Client: The target is proteasome assembly chaperone 3 from a gastropod: MAASVDDTRSKFPVSTNQVAYEVNGIPSEIVVSQFTDKLFIVVTQYKKIGTVLQINKEVILDEMQQASTVYNIKVLLGKDEPLTHVIAKNLTSEINTNKQIILTVALKDSSPQTVKILKSLIKDCVC

The starting binder is a nanobody, numbered sequentially along its chain: QVQLQESGGGLVQAGGSLRLSCAASGSVSFFFIMGWYRQAPGKQRELVAAIRPSGRTKYANSVKGRFTISRDNAANTVYLQMNSLKPEDTAVYYCNVEALGDYDDSEDYWGQGTQVTVSS

Co-folded model of the target and the binder:
């Protein structure tokens, strides 16, 4: 609930941000709940929880002291297809966090344009 | 391709209020950041307030506590409620919208501006 997000001081260190936006003609909803050790992200165009994924990002340094990010993505519920991992990585690619991400995805439109817009909305809700 | 329709300016006495609105429309766009800038004569254009789709806001220090920005995502419309107006708020106010397209082709669009005049 966007209107109540600022009232997190009466609960656990949990904040919830949300946005509803029509993306290329499709009503889309994003909810992000931030916990101490986890980041829960719901992305839906069906008003349903779809595929559930666990994502861990690890920053590693190579021998040149250059950082890179490795994604460990596990499908906890739903179809585990290569496209599922690509979408999950793209949707979360701009989130700078060391928390485990639990992502739920239910898309009618998985085109690159829609994923880019959804990525921006997710980042908006996290920051 | 993106059209901005601004309204709500005018003349008001110090201590008064005005509400600006700006409706964005276009053939293909995701309207990410929406906001208001202002420019007084002889001065540079400055940010007044901005708002993201999630409702997160940023304000210039000079207007905090007096101005409130809001948006209606369904109507792609941004509003600026200006309370406790001061003569130094006199300026042309411009709606600004950042539209995100495919990949990294974001563009800023500007309204024609609306005059706000605050008399003492």
């Amino acid at each position: 609930m966007a209107a109540s997000v600022d009232d997190t001081r009466s609960k656990f260190p949990v904040s919830t941000n949300q946005v509803a936006y029509e993306v290329n003609g499709i009503p889309s909803e994003i909810v992000v709940s931030q916990f101490t050790d986890k980041l829960f992200i719901v992305v839906t165009q069906y008003k349903k929880i779809g595929t559930v994924l666990q994502i861990n990002k690890e920053v590693i340094l190579d021998e040149m002291q250059q950082a890179s990010t490795v994604y460990n993505i596990k499908v906890l519920l739903g179809k585990d297809e290569p496209l599922t991992h690509v979408i999950a990585k793209n949707l979360t690619s701009e989130i700078n966090t060391n928390k485990q991400i639990i992502l739920t995805v239910a898309l009618k439109d998985s085109s690159p344009q829609t994923v880019k817009i959804l990525k921006s909305l997710i980042k908006d809700c996290v920051c | 391709q993106v059209q901005l329709q601004e309204s709500g300016g005018g003349l008001v006495q110090a201590g008064g209020s005005l509400r600006l609105s700006c409706a964005a429309s276009g053939s293909v766009s995701f309207f990410f950041i929406m906001g208001w800038y202002r420019q007084a004569p002889g001065k540079q254009r400055e940010l007044v307030a901005a708002i993201r789709p999630s409702g997160r806001t940023k304000y210039a220090n000079s207007v905090k506590g007096r101005f409130t920005i809001s948006r209606d995502n369904a109507a792609n419309t941004v509003y600026l409620q200006m309370n406790s107006l001061k003569p130094e708020d006199t300026a042309v106010y411009y709606c600004n919208v950042e539209a995100l397209g495919d990949y990294d082709d974001s563009e800023d669009y500007w309204g024609q501006g609306t005059q706000v005049t605050v008399s003492s």

How does it sit?

Consultant: CDR1 lays F30 against target Y21, on a strand, and I117, S120 and L121, on a helix. CDR2 gathers around target D124 and C127, CDR3 reaches target K116, and framework N73 and N76 hydrogen-bond to the strand. All structures and outcomes here are computed, not measured.

Client: In the first trial, the backbone of binder F31 hydrogen-bonds to target Y21. Does F to H at position 31 reduce binding?

Consultant: Yes, predicted binding falls sharply, and no reliable pose emerges. A backbone bond alone doesn't explain why the side chain matters.

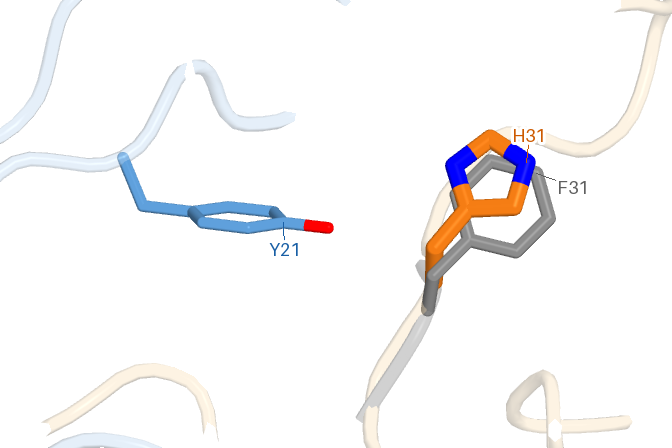
F to H at position 31 beside target Y21, with the old side chain gray, the new one orange and the target blue. In every panel, a dashed line is a polar contact in that particular model; the text counts only contacts that most of the models share.

Client: Binder P53 rests on target L121. State whether P to V at position 53, with F to R at position 31, is favourable or unfavourable.

Consultant: Strongly unfavourable in the prediction, with no dependable placement. Losing proline's rigidity or adding a charge near target Y21 could be responsible.

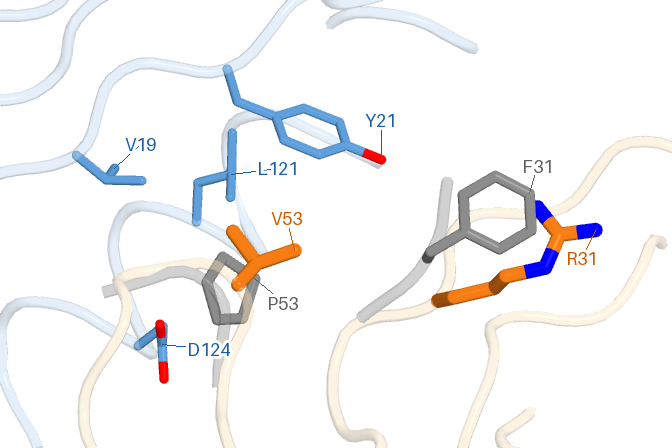
P to V at position 53 and F to R at position 31, with target V19, Y21, L121 and D124.

Client: Binder Y103 makes a backbone hydrogen bond to target K116. With Y to E at position 103, does it still hold on as well?

Consultant: Yes, about as well, as modelled. The bond survives, plausibly because it needs no particular side chain. The starting design remains the running best.

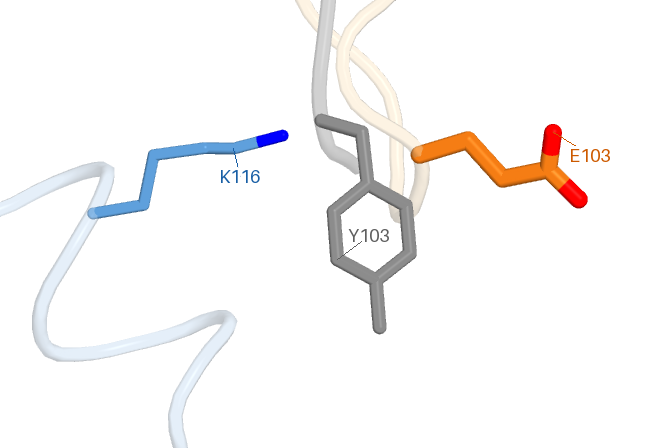
Y to E at position 103 near target K116, with the old binder laid onto the new pose.

Client: Binder F30 touches target Y21, I117, S120 and L121. Does F to M at position 30 reduce binding?

Consultant: Yes, predicted binding drops, and the pose becomes uncertain. Methionine is hydrophobic but perhaps too flexible for this patch.

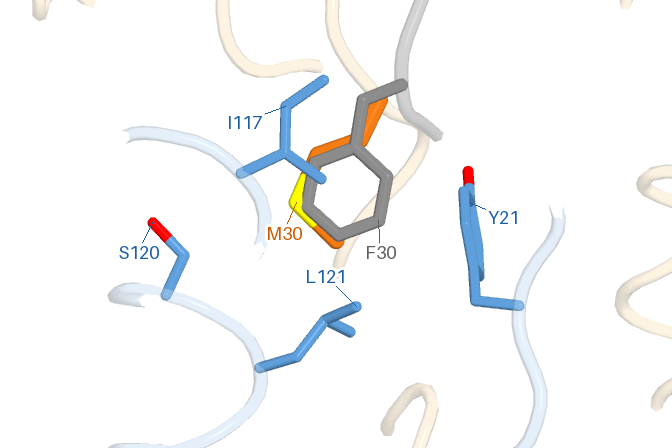
F to M at position 30 among target Y21, I117, S120 and L121.

Client: Binder D104 forms a salt bridge with target K116. Is D to Q at position 104 favourable or unfavourable?

Consultant: Neither; it looks neutral in the prediction and isn't kept. Glutamine makes no lasting contact, suggesting the bridge contributes little.

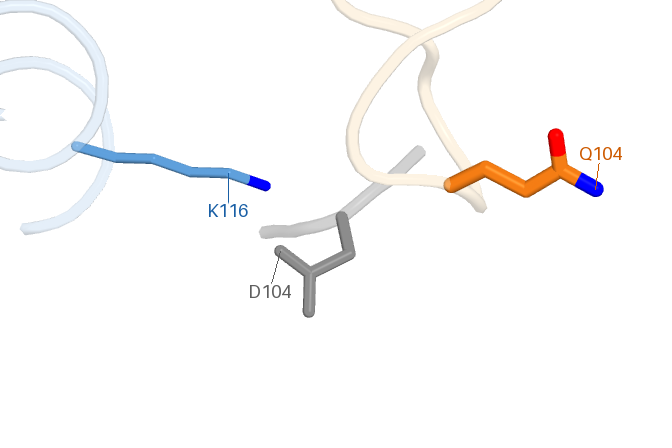
D to Q at position 104 beside target K116.

Client: Binder R56 touches target C127 and bonds to the backbones of D124 and C127. With R to K at position 56, plus F to L at position 30 on the hydrophobic patch, does it hold on as well?

Consultant: Yes, and it is predicted to hold better, making this the running best. K56 keeps those contacts, adding target N17 and the C125 backbone, while L30 touches target Y21 and L121. Binder S29 now meets target I117, and binder R52 gains a salt bridge to target D124 and a bond to the C127 backbone. This trial alone can't divide the credit.

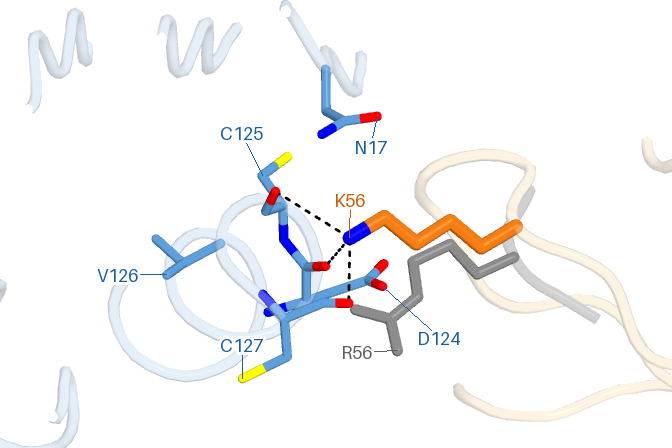
R to K at position 56 with target N17 and D124 through C127.

Client: Binder D104 now rests against target K116. Does D to W at position 104 reduce binding?

Consultant: Yes, a large loss is predicted, with no trustworthy pose. Since glutamine is tolerated in the starting design, bulk is a likelier cause than lost charge.

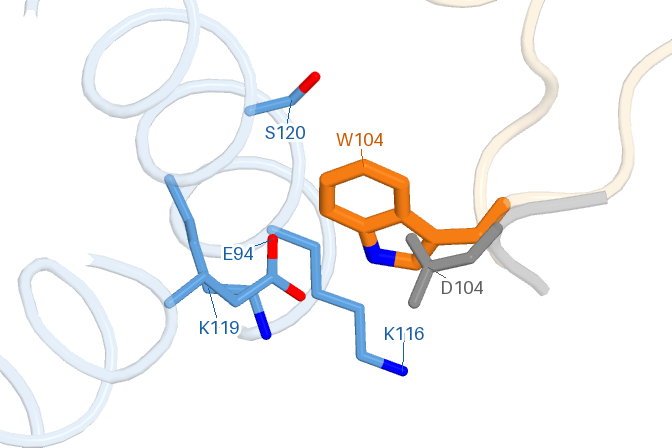
D to W at position 104 with target E94, K116, K119 and S120.

Client: Binder D102 has a backbone hydrogen bond to target K116. State whether D to N at position 102 is favourable or unfavourable.

Consultant: Favourable, as computed, and it joins the running best. N102 only grazes target K116, while binder L30 gains target I117. Removing the charge may let the loops settle differently, though the local contacts don't explain the gain.

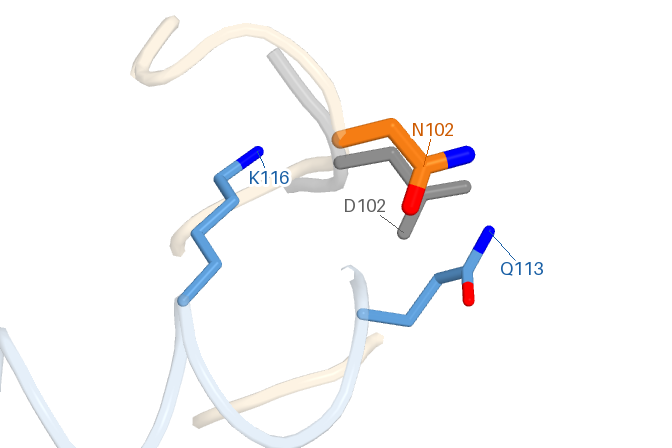
D to N at position 102 near target Q113 and K116.

Client: Binder K56 bonds to the backbones of target D124 and C127. With K to R at position 56, does it hold on as well?

Consultant: No, it is expected to hold less well. Arginine keeps the bond to target D124 and still touches C127, but both it and binder R52 lose their bonds to that residue's backbone. Lysine's smaller tip probably fits the chain end better.

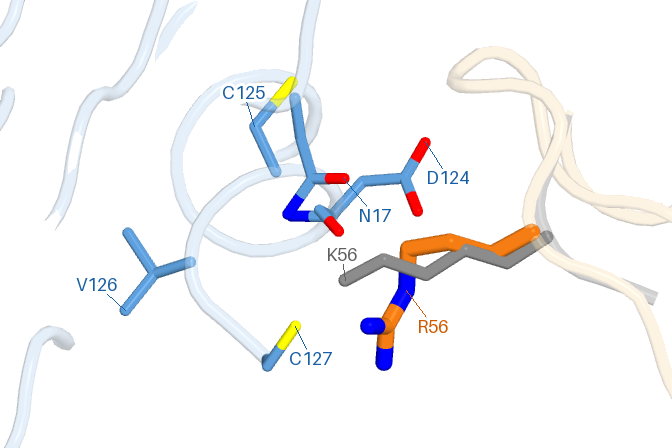
K to R at position 56 with target N17 and D124 through C127.

Client: Binder G101 has no stable contact, while K56 holds the target's chain end. Does G to Y at position 101, with K to Y at position 56, reduce binding?

Consultant: Yes, severely in the prediction, leaving no credible pose. Losing lysine's bonds is a plausible cause, but either ring could contribute.

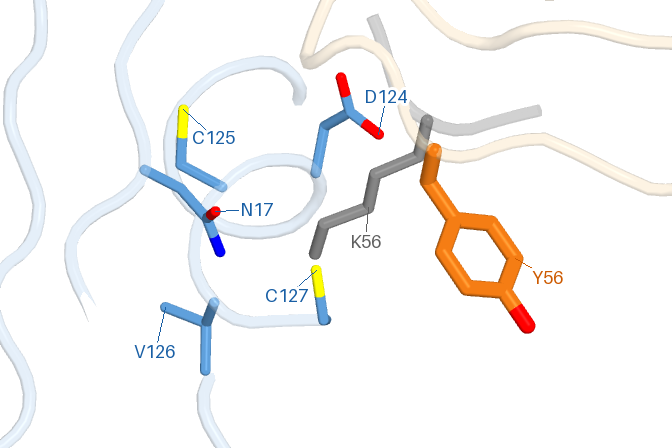
K to Y at position 56 with target N17 and D124 through C127.

Client: Binder S54 hydrogen-bonds to target D124 through both backbone and side chain. Is S to E at position 54 favourable or unfavourable?

Consultant: Very unfavourable, as modelled, and the placement is unreliable. Glutamate probably brings repulsion and crowding where a small hydroxyl suits the target's aspartate.

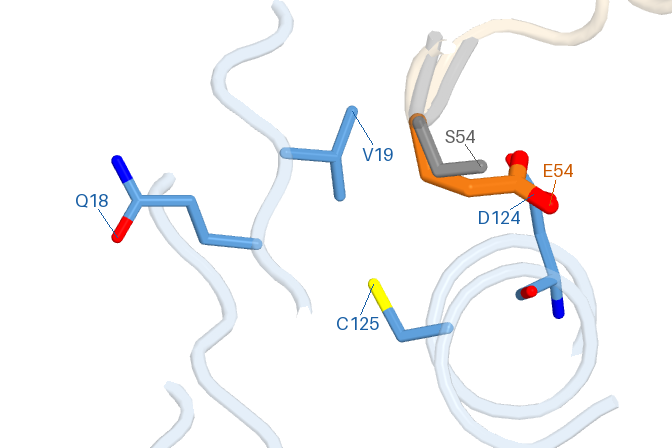
S to E at position 54, laid onto the earlier design's pose, with target Q18, V19, D124 and C125.

Client: Binder L30 touches target Y21, I117 and L121, and binder P53 shares L121. With L to F at position 30 and P to G at position 53, does it hold on as well?

Consultant: No, its predicted hold is far weaker, with no settled pose. Glycine may loosen CDR2, though the returning phenylalanine can't be cleared.

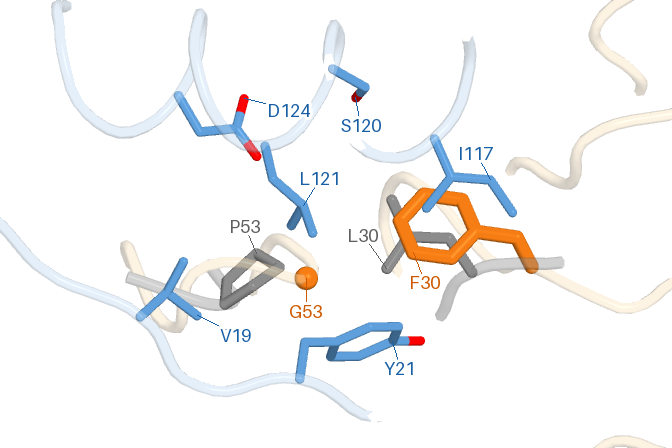
L to F at position 30 and P to G at position 53, with target V19, Y21, I117, S120, L121 and D124.

Client: Binder R52 salt-bridges target D124 and bonds to the C127 backbone. Does R to Y at position 52 reduce binding?

Consultant: Yes, computed binding falls steeply. Tyrosine lies against target D124 but makes neither bond. Binder K56 picks up a bridge to D124 and binder F32 touches target S120, but these apparently can't replace arginine's charged grip.

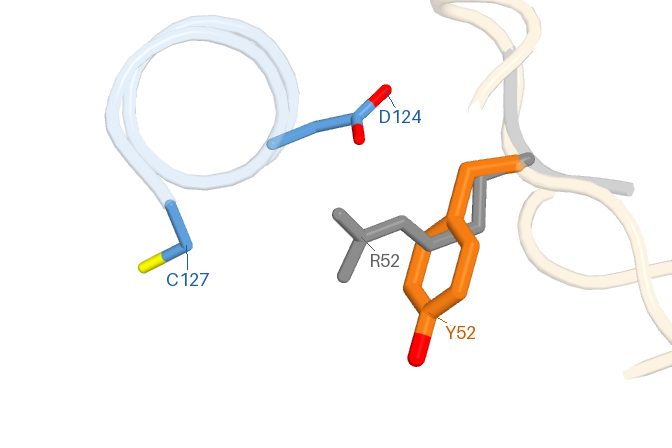
R to Y at position 52 beside target D124 and C127.

Client: Back to binder K56 and its bonds to the target's backbone. State whether K to N at position 56 is favourable or unfavourable.

Consultant: Unfavourable, by prediction. Asparagine hardly reaches target D124 and C127, so it is probably too short, and it also lacks the charge.

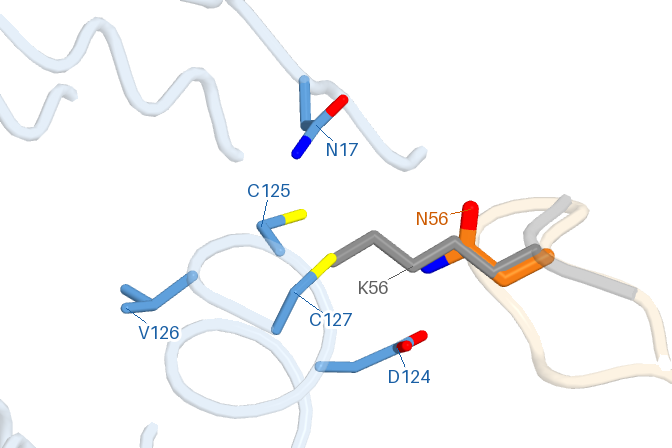
K to N at position 56 with target N17 and D124 through C127.

Client: Take F to M at position 31, whose backbone bonds to target Y21, with K to Y at position 56, by the target's chain end. Does it hold on as well?

Consultant: No, far less well in the model. M31 keeps the backbone bond, but Y56 finds no steady partner. Binder R52 loses its packing on target D124 and its bond to C127, and binder L30 loses target I117. That hints at the tyrosine, although neither swap is isolated.

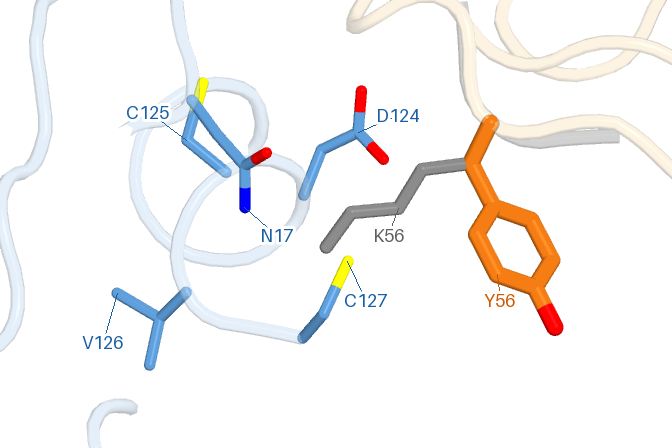
K to Y at position 56 with target N17 and D124 through C127.

Client: Binder F32 leans on target D124. Does F to L at position 32 reduce binding?

Consultant: Yes, the predicted loss is large. Leucine merely brushes target S120. Binder P53 gains target D124, but binder R52 and K56 lose contacts at the chain end, so the ring may help position CDR2.

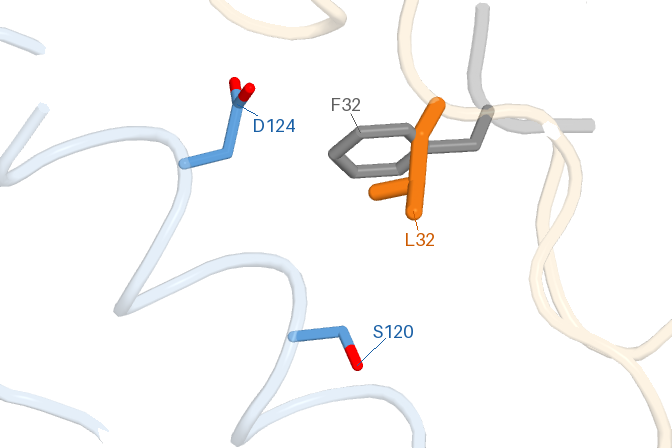
F to L at position 32 near target S120 and D124.

Client: In the running best, D104 salt-bridges target K116. Is D to S at position 104 favourable or unfavourable?

Consultant: Favourable in the prediction, and it is carried forward. S104 makes a backbone hydrogen bond to target K116, binder L100 gains target K116 and I117, and binder K56 regains target N17. A smaller side chain may let CDR3 sit closer, which fits glutamine being neutral and tryptophan costly.

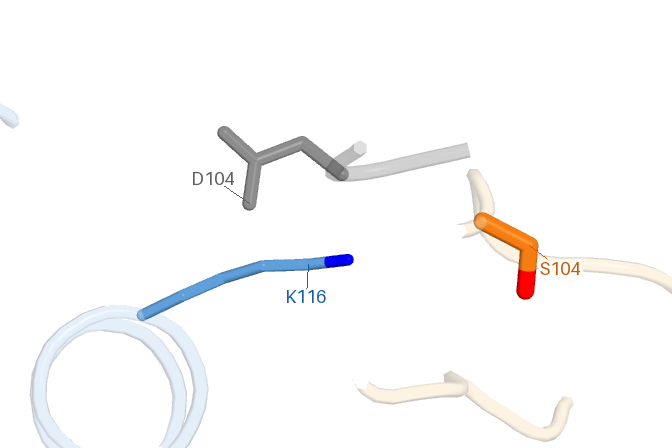
D to S at position 104 near target K116, with the old binder laid onto the new pose.

Client: Binder L100 now lies against target K116 and I117. With L to P at position 100, does it hold on as well?

Consultant: No, the modelled hold is much weaker. Proline makes no stable contact, and binder G101 loses its backbone bond to target K116. Binder L30 and K56 lose target I117 and N17 respectively, although binder R52 gains a bond to the target's D124 backbone. Proline likely both removes hydrophobic contact and bends the loop.

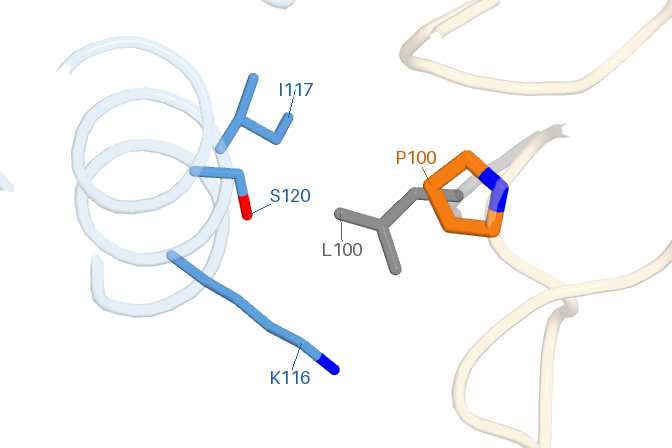
L to P at position 100 with target K116, I117 and S120.

Client: Which design is best overall?

Consultant: The one combining F to L at position 30, R to K at position 56, D to N at position 102 and D to S at position 104. Its modelled interface is confident, and it is predicted to bind far better than the start: QVQLQESGGGLVQAGGSLRLSCAASGSVSLFFIMGWYRQAPGKQRELVAAIRPSGKTKYANSVKGRFTISRDNAANTVYLQMNSLKPEDTAVYYCNVEALGNYSDSEDYWGQGTQVTVSS

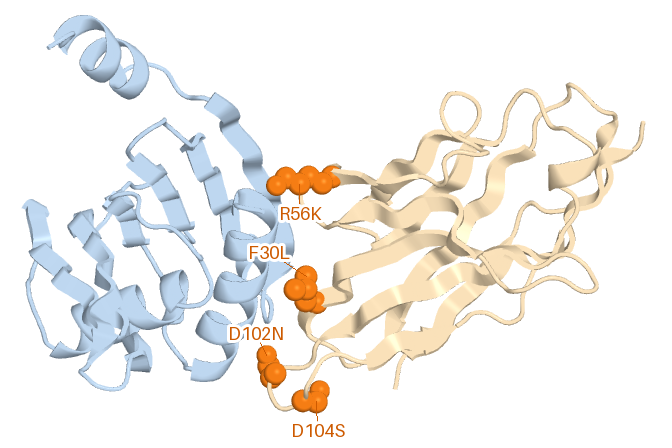
The final complex, with the target pale blue, the binder pale orange and side chains that differ from the start as orange spheres.

Client: What does this target want from a binder?

Consultant: Around target D124 and C127, the predictions favour arginine at binder position 52, a small serine at 54 and lysine at 56, supported by an aromatic F32. On the hydrophobic patch of target Y21, I117 and L121, they favour binder L100 together with L30 and P53, though the evidence for those two comes from paired swaps. They also favour keeping binder F31, which bonds to the target's strand alongside N73 and N76.

Near target K116, they favour backbone bonds and modest, neutral binder residues, N102 and S104, over acidic ones. In the binder, they argue against methionine at 30, histidine at 31, leucine at 32, tyrosine at 52, glutamate at 54, shorter or bulkier residues at 56, proline at 100 and tryptophan at 104.